A binder for this site on endoribonuclease L-PSP, from Alphaproteobacteria, has to cover a largely polar surface on which opposite charges sit side by side. Burying such groups strips away their water, a cost that well-placed partners must repay.

Target sequence: MFEVVKTGLLPSTAPVNGTVKSGTTIYSVQVPRDQTTGKTVEGDIKVQMRQTLSNLKQAIEAGGGTLADVAQVIIYITAKSDFAGMNEVYKEFFHDPYPSRATIVAELMGEGTLVEIVAHANLGKA

Starting nanobody: QVQLQESGGGLVQPGGSLRLSCAASGTTSSGDSAGWYRQAPGKERELVASIFSNGFRNYAESVEGRFTISRDNVKNTLYLQMNSLKPEDTAMYYCRDFDSGSWGQGTQVTVSS

Backbone model:
């Protein structure tokens, strides 16, 4: 059983919830959605990564955690050439000890979207 | 380093009201995102209310309609207005700055029958 987390982020039009919580585990998937327009933020991988991680941060906080509780991430980017820029922004949001991570090159469903992040957080202190 | 100090707790009768304050001090204002948690005896700490930089406010189902989170950015202070208090609201209440992860030391709220 899970509950939908009310994050204050603009919703997807697809049949998904961006963030759900089951017990002490938060599951969140975030894209570089501009929270004013609802569209993919315009910009390169760094701009999009920063928007995606800001969205993730709010989602995890709404679920009762912080980014330090994220134990695992899966990062989808659309080109290997974006890896360095993606990592640069990643280090602004995550710090030692880092989550478990996979980074994968794939075509993404959103028009103009360069990055999508799946994150799992565990609030095990509770 | 951000330091947080809660105040405003106390003993109150059922149906009463209290207003908790969380003053932030230190190197930078806490500010964009913060929340109130509570922990009752024998229970896990739970998020009660949160406020985010975009103005979104979130509440636990058990307090929705009765509690209001707000903040004064000039005073760098987070508030929790608690109305229609019930015995099950009895807990130690903590504020948390989401950016730094810092906790306050807590303030006790006791709703006695």

Residues are numbered sequentially along each chain, without an antibody numbering scheme. All structures and binding outcomes here are a computer model's predictions, not measurements.

The target offers a helical face bearing K57, Q58, E61 and A62, with loops at K6 to G8 and G64 to T66. The nanobody initially meets it with CDR2, CDR3 and some framework. Each round makes replacements in the parent, the best design so far, and is judged against it.

## Round 1: position 52

Binder F52, in CDR2, rests against target Q58, E61 and A62. What does F to L at position 52 do?

The calculation strongly disfavors it, and the parent stays. No reliable binding arrangement emerges. Leucine is also hydrophobic, so the loss suggests that this stretch of helix needs the breadth of a flat ring.

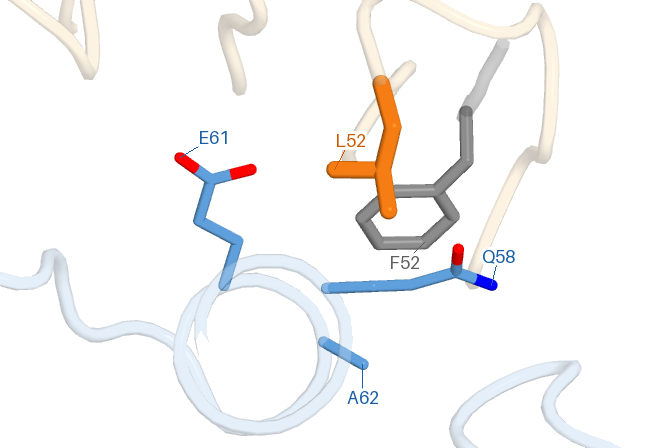
F to L at position 52 beside target Q58, E61 and A62, with the old side chain gray, the new one orange and target residues blue. In every panel, a dashed line is a polar contact in that particular model; only those that persist from model to model count as bonds in the text.

## Round 2: position 98

In CDR3, binder F98 lies against target E61. How does F to Y at position 98 fare?

It is favored by the calculation and becomes the parent. Y98 keeps the contact with E61. Its hydroxyl may suit the polar surroundings, although no new hydrogen bond appears to explain the gain.

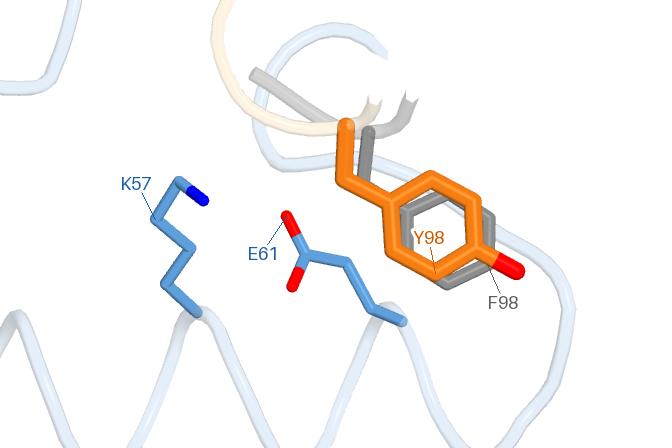
F to Y at position 98, with target K57 and E61.

## Round 3: positions 56 and 98

Binder F56, in CDR2, covers target K6, T7 and G8, while binder Y98 meets target E61. What follows from F to Q at position 56 with Y to G at position 98?

The pair is heavily disfavored and dropped. The model cannot place the binder with confidence. Losing both rings probably removes too much packing surface, but their separate contributions are unknown.

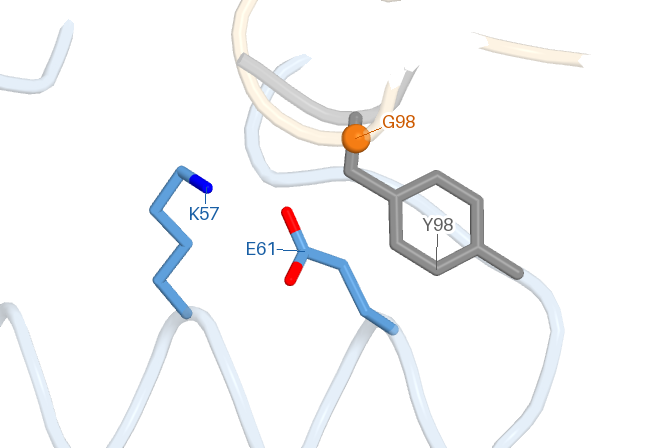
Y to G at position 98 near target K57 and E61, with the variant laid onto the earlier pose.

## Round 4: position 54

In the parent, CDR2 residue N54 only grazes target G8 and Q58. What about N to S at position 54?

The calculation favors serine, which is carried forward. S54 has no persistent target contact, but the backbone of binder Y98 gains a hydrogen bond to target K57. A smaller side chain may let the binder settle more closely.

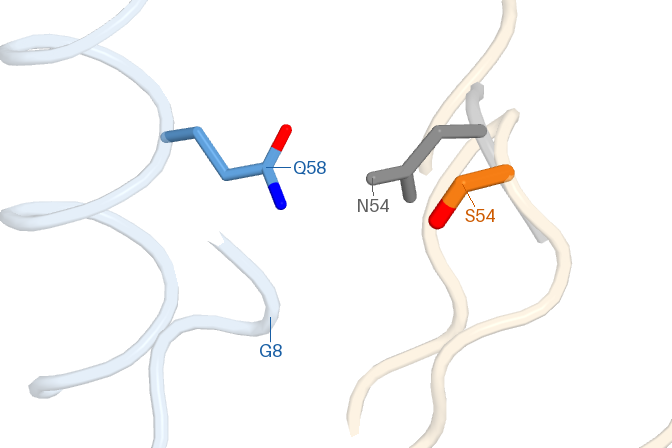
N to S at position 54, with target G8 and Q58.

## Round 5: positions 28, 59 and 99

Binder T28 (CDR1) and Y59 (CDR2) make no lasting target contact, and D99 (CDR3) brushes target K57. How do T to I at position 28, Y to F at position 59 and D to N at position 99 fare together?

This set is disfavored, so the parent stands. I28 and F59 remain uninvolved, N99 still brushes K57, and binder E64 gains a salt bridge with target K6. These contacts do not explain the decline.

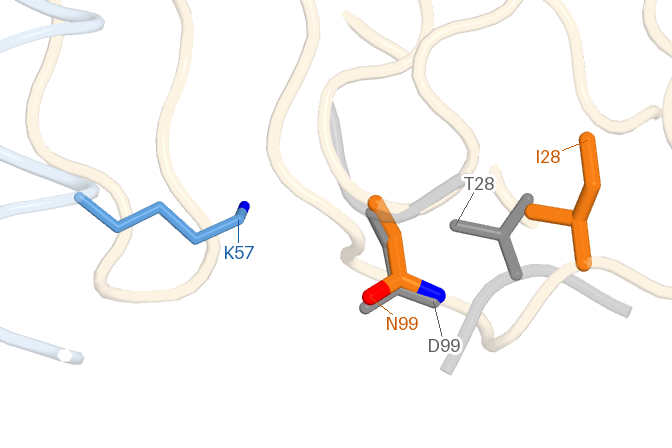
D to N at position 99 and T to I at position 28, with target K57.

## Round 6: positions 58, 99 and 101

Binder N58, in CDR2, hydrogen-bonds to the backbone of target K6 and A62. In CDR3, D99 brushes target K57 and G101 has no regular partner. What comes of N to I at position 58, D to N at position 99 and G to S at position 101?

The calculation disfavors the combination, and it is set aside. I58 leans on target A62, while N99 and S101 hydrogen-bond to target K57 and T66 respectively. Binder D32 gains a salt bridge with K57, and binder S33 bonds to K57 and E61. However, binder F56 leaves target K6 and T7, and binder R96 leaves T66. The new polar contacts may not repay the lost packing and backbone bonds.

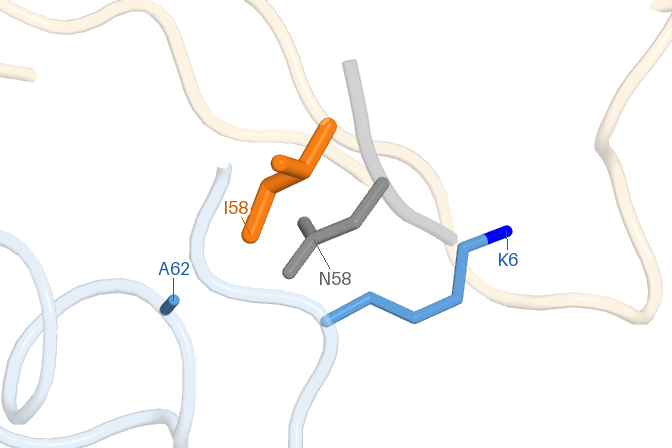
N to I at position 58, with target K6 and A62.

## Round 7: positions 52 and 98

Binder F52 spans target Q58, E61 and A62. Binder Y98 touches E61 and bonds through its backbone to target K57. What is the effect of F to S at position 52 with Y to H at position 98?

Both are discarded, as the calculation strongly disfavors the variant and finds no dependable pose. Given round 1, losing the ring at 52 could be enough, so histidine cannot be judged separately.

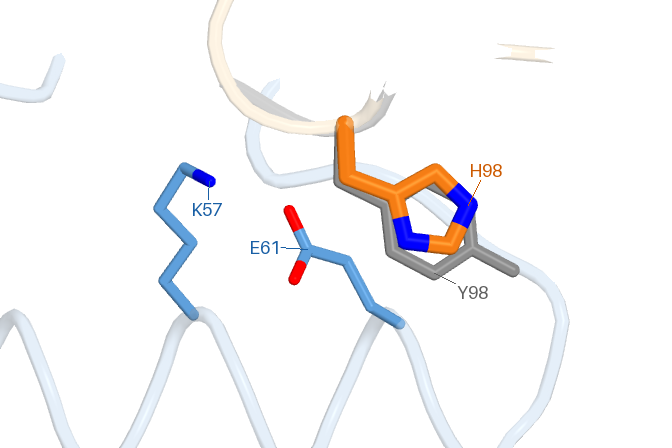
Y to H at position 98 near target K57 and E61, with the variant laid onto the earlier pose.

## Round 8: positions 96 and 98

Binder R96, in CDR3, lies against target T66, and Y98 engages target K57 and E61. How does R to N at position 96 with Y to N at position 98 compare?

It is disfavored by a wide margin and is not kept. The binder adopts a different pose, with N96 out of regular contact and N98 skimming target K57 and E92. The short amides probably cannot fill the space the larger side chains occupied.

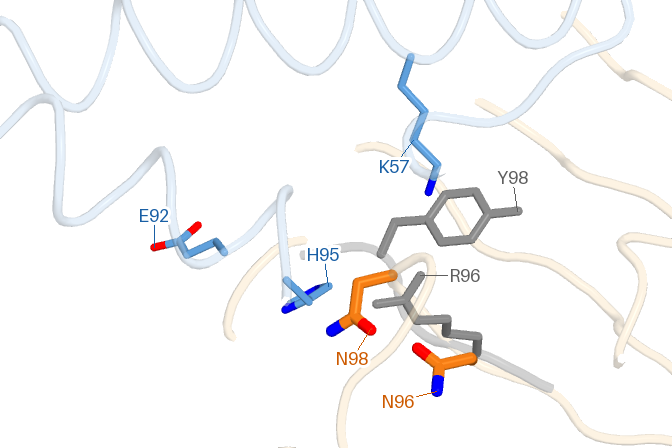
Y to N at position 98 and R to N at position 96, with target K57, E92 and H95 and the old binder laid onto the new pose.

## Round 9: position 58

Binder N58 bonds to the target backbone at K6 and A62. What does N to I at position 58 do alone?

The calculation has no clear preference, and the parent remains. I58 rests on A62 and the pose shifts. Binder S33 gains hydrogen bonds to target K57 and E61, and binder S54 to target Q58. Binder L47 loses target G64, and F56 loses target K6 and T7. Gains and losses appear to cancel.

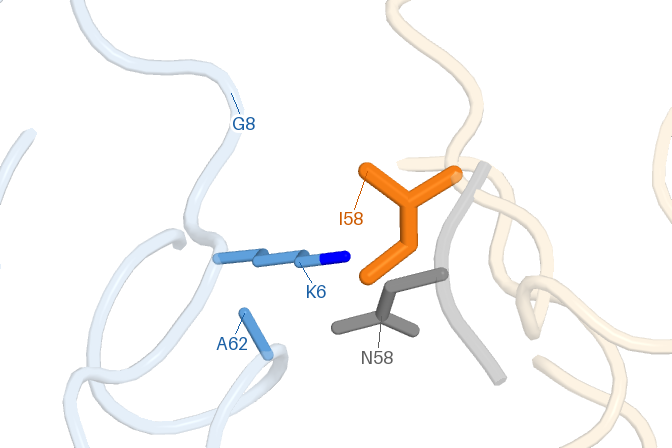
N to I at position 58, with target K6, G8 and A62.

## Round 10: position 98

Binder Y98 sets its ring against target E61 and its backbone toward target K57. How is Y to Q at position 98 received?

Glutamine is sharply disfavored, leaving tyrosine in place. No trustworthy pose is found. Since phenylalanine also supports the interface, the ring probably matters more than a polar tip.

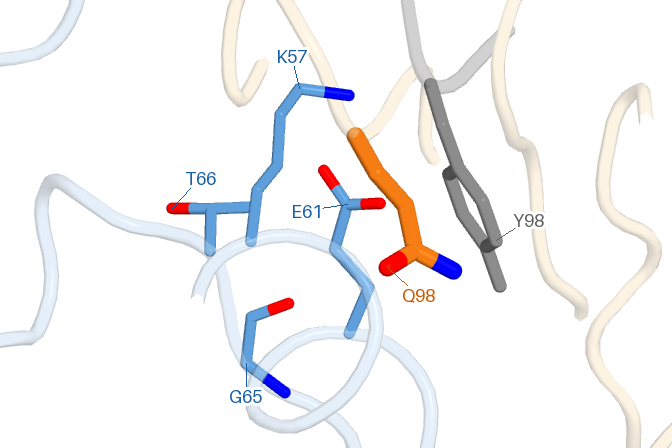
Y to Q at position 98, with target K57, E61, G65 and T66.

## Round 11: position 99

Binder D99 makes only glancing contact with target K57. What happens with D to N at position 99 by itself?

The calculation disfavors it, and aspartate stays. N99 has no stable contact, and the bond from the binder's Y98 backbone to K57 disappears. In this pose, the negative charge may help hold CDR3 near the lysine.

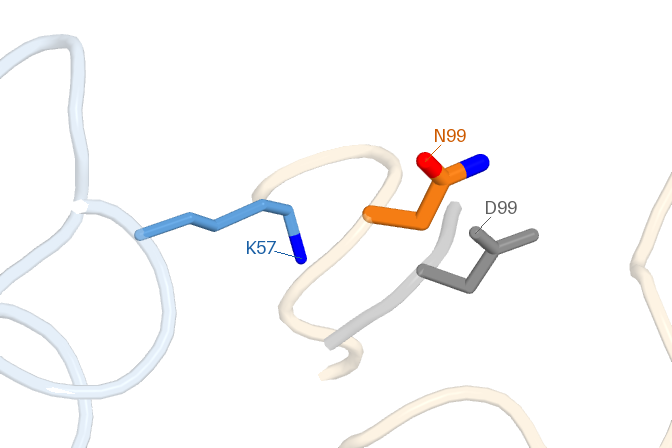
D to N at position 99, with target K57.

## Round 12: positions 31, 58 and 101

Binder G31 (CDR1) and G101 lack regular partners, while N58 bonds to the backbone of target K6 and A62. What results from G to L at position 31, N to I at position 58 and G to S at position 101?

The trio is favored and becomes the parent. L31 makes no lasting contact, I58 meets target A62, and S101 hydrogen-bonds to target T66. The pose shifts, adding hydrogen bonds from binder S33, S54 and R96 to target E61, Q58 and the G64 backbone, respectively. Binder L47, F56 and R96 lose their packing against target G64, K6 and T66, in that order. I58 alone was neutral, so the gain probably involves L31, S101 or their interplay with it.

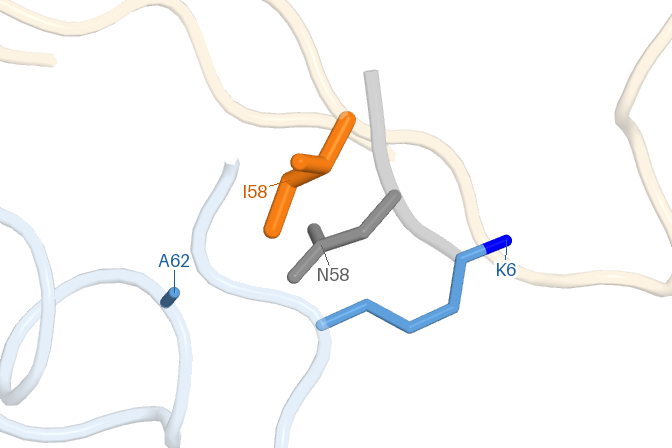
N to I at position 58, with target K6 and A62.

## Round 13: positions 59 and 99

Binder D99 now forms a salt bridge with target K57 but lies near the like charge of target E61. Binder Y59 has no regular partner. What about Y to F at position 59 with D to N at position 99?

The calculation favors this pair, and both are carried forward. F59 stays uninvolved, while N99 hydrogen-bonds to K57. A neutral amide plausibly keeps the lysine while escaping repulsion from E61, though F59 may contribute. The contrast with rounds 5, 6 and 11 suggests that asparagine's value depends on the rest of the binder.

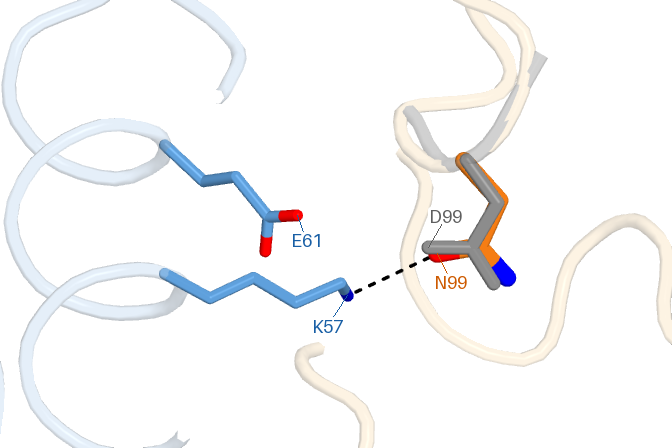
D to N at position 99, with target K57 and E61.

## Round 14: position 99

Binder N99 hydrogen-bonds to target K57. How does N to E at position 99 fare?

Glutamate is strongly disfavored, so asparagine remains. E99 scarcely reaches K57. It probably restores repulsion from target E61, with a longer side chain less well placed than aspartate to pair with the lysine.

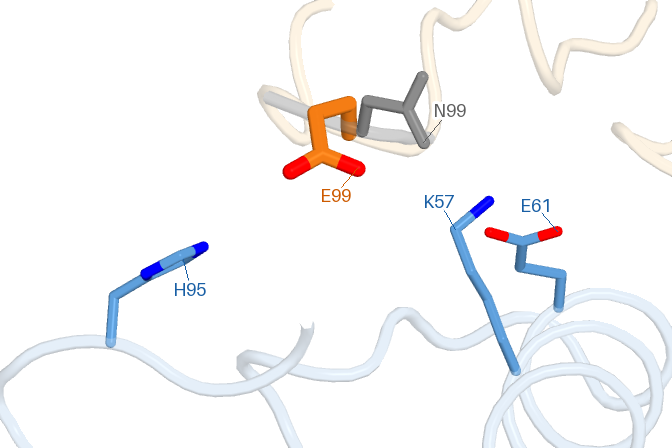
N to E at position 99, with target K57, E61 and H95.

## Round 15: position 56

Binder F56 now rests only against target G8. What does F to I at position 56 change?

The calculation rates the two about equally, and F56 is retained. I56 keeps the G8 contact, suggesting that a nonpolar side chain without a ring suffices in this pose.

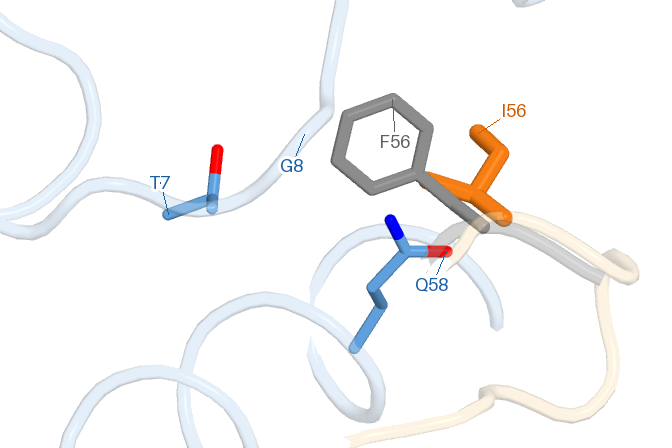
F to I at position 56, with target T7, G8 and Q58.

## Round 16: positions 56 and 99

Binder F56 touches target G8, and N99 bonds to target K57. What follows from F to Y at position 56 with N to F at position 99?

The pair is heavily disfavored and the parent stands. The model finds no convincing pose. A bulky nonpolar ring at 99 cannot hydrogen-bond to K57 and is a plausible cause, but Y56 is not tested alone.

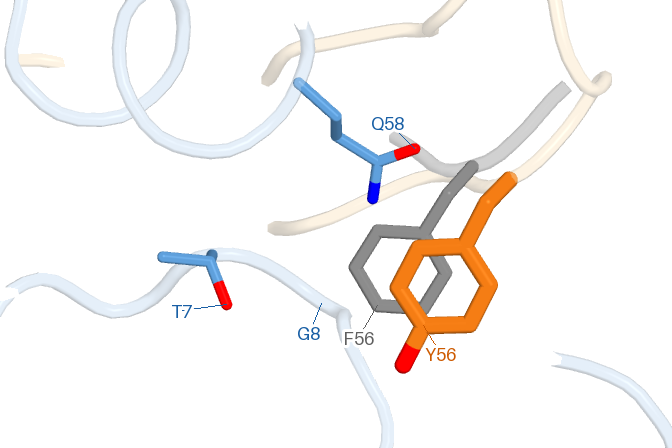
F to Y at position 56, with target T7, G8 and Q58.

## What the target wants

The best design comes from round 13. The calculation favors it far above the start and is confident in its interface. It carries L31, S54, I58, F59, Y98, N99 and S101.

Final nanobody: QVQLQESGGGLVQPGGSLRLSCAASGTTSSLDSAGWYRQAPGKERELVASIFSSGFRIFAESVEGRFTISRDNVKNTLYLQMNSLKPEDTAMYYCRDYNSSSWGQGTQVTVSS

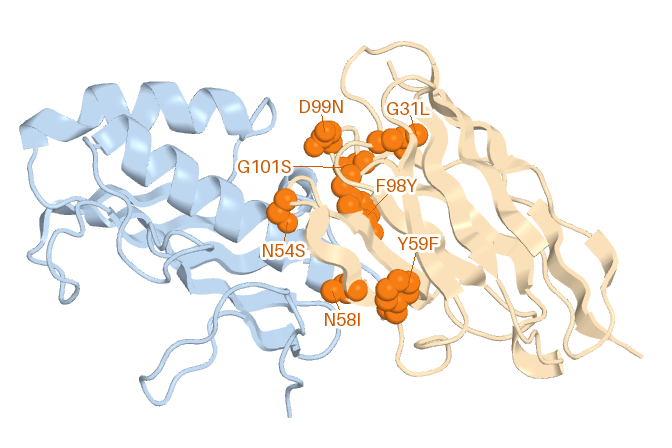
The whole final complex, with the target pale blue, the binder pale orange and side chains that differ from the start as orange spheres.

The predictions favor aromatic rings against the target helix: binder F52 over Q58, E61 and A62, and binder Y98 against E61 and T66. At the edge, binder position 56 accepts phenylalanine or isoleucine against target G8, while binder I58 covers target A62.

Around this packing, the favored design places compact hydrogen-bonding side chains: binder S33 to target E61, S54 to Q58, N99 to K57 and S101 to T66. Binder R96 also bonds to the target's G64 backbone. Not all of these contacts are tested individually.

The predictions argue against giving up the ring at binder position 52 or 98, and against glutamate or, less certainly, phenylalanine at 99. That position faces the opposite charges of target K57 and E61, so the choice between aspartate and asparagine needs reassessing whenever the pose shifts.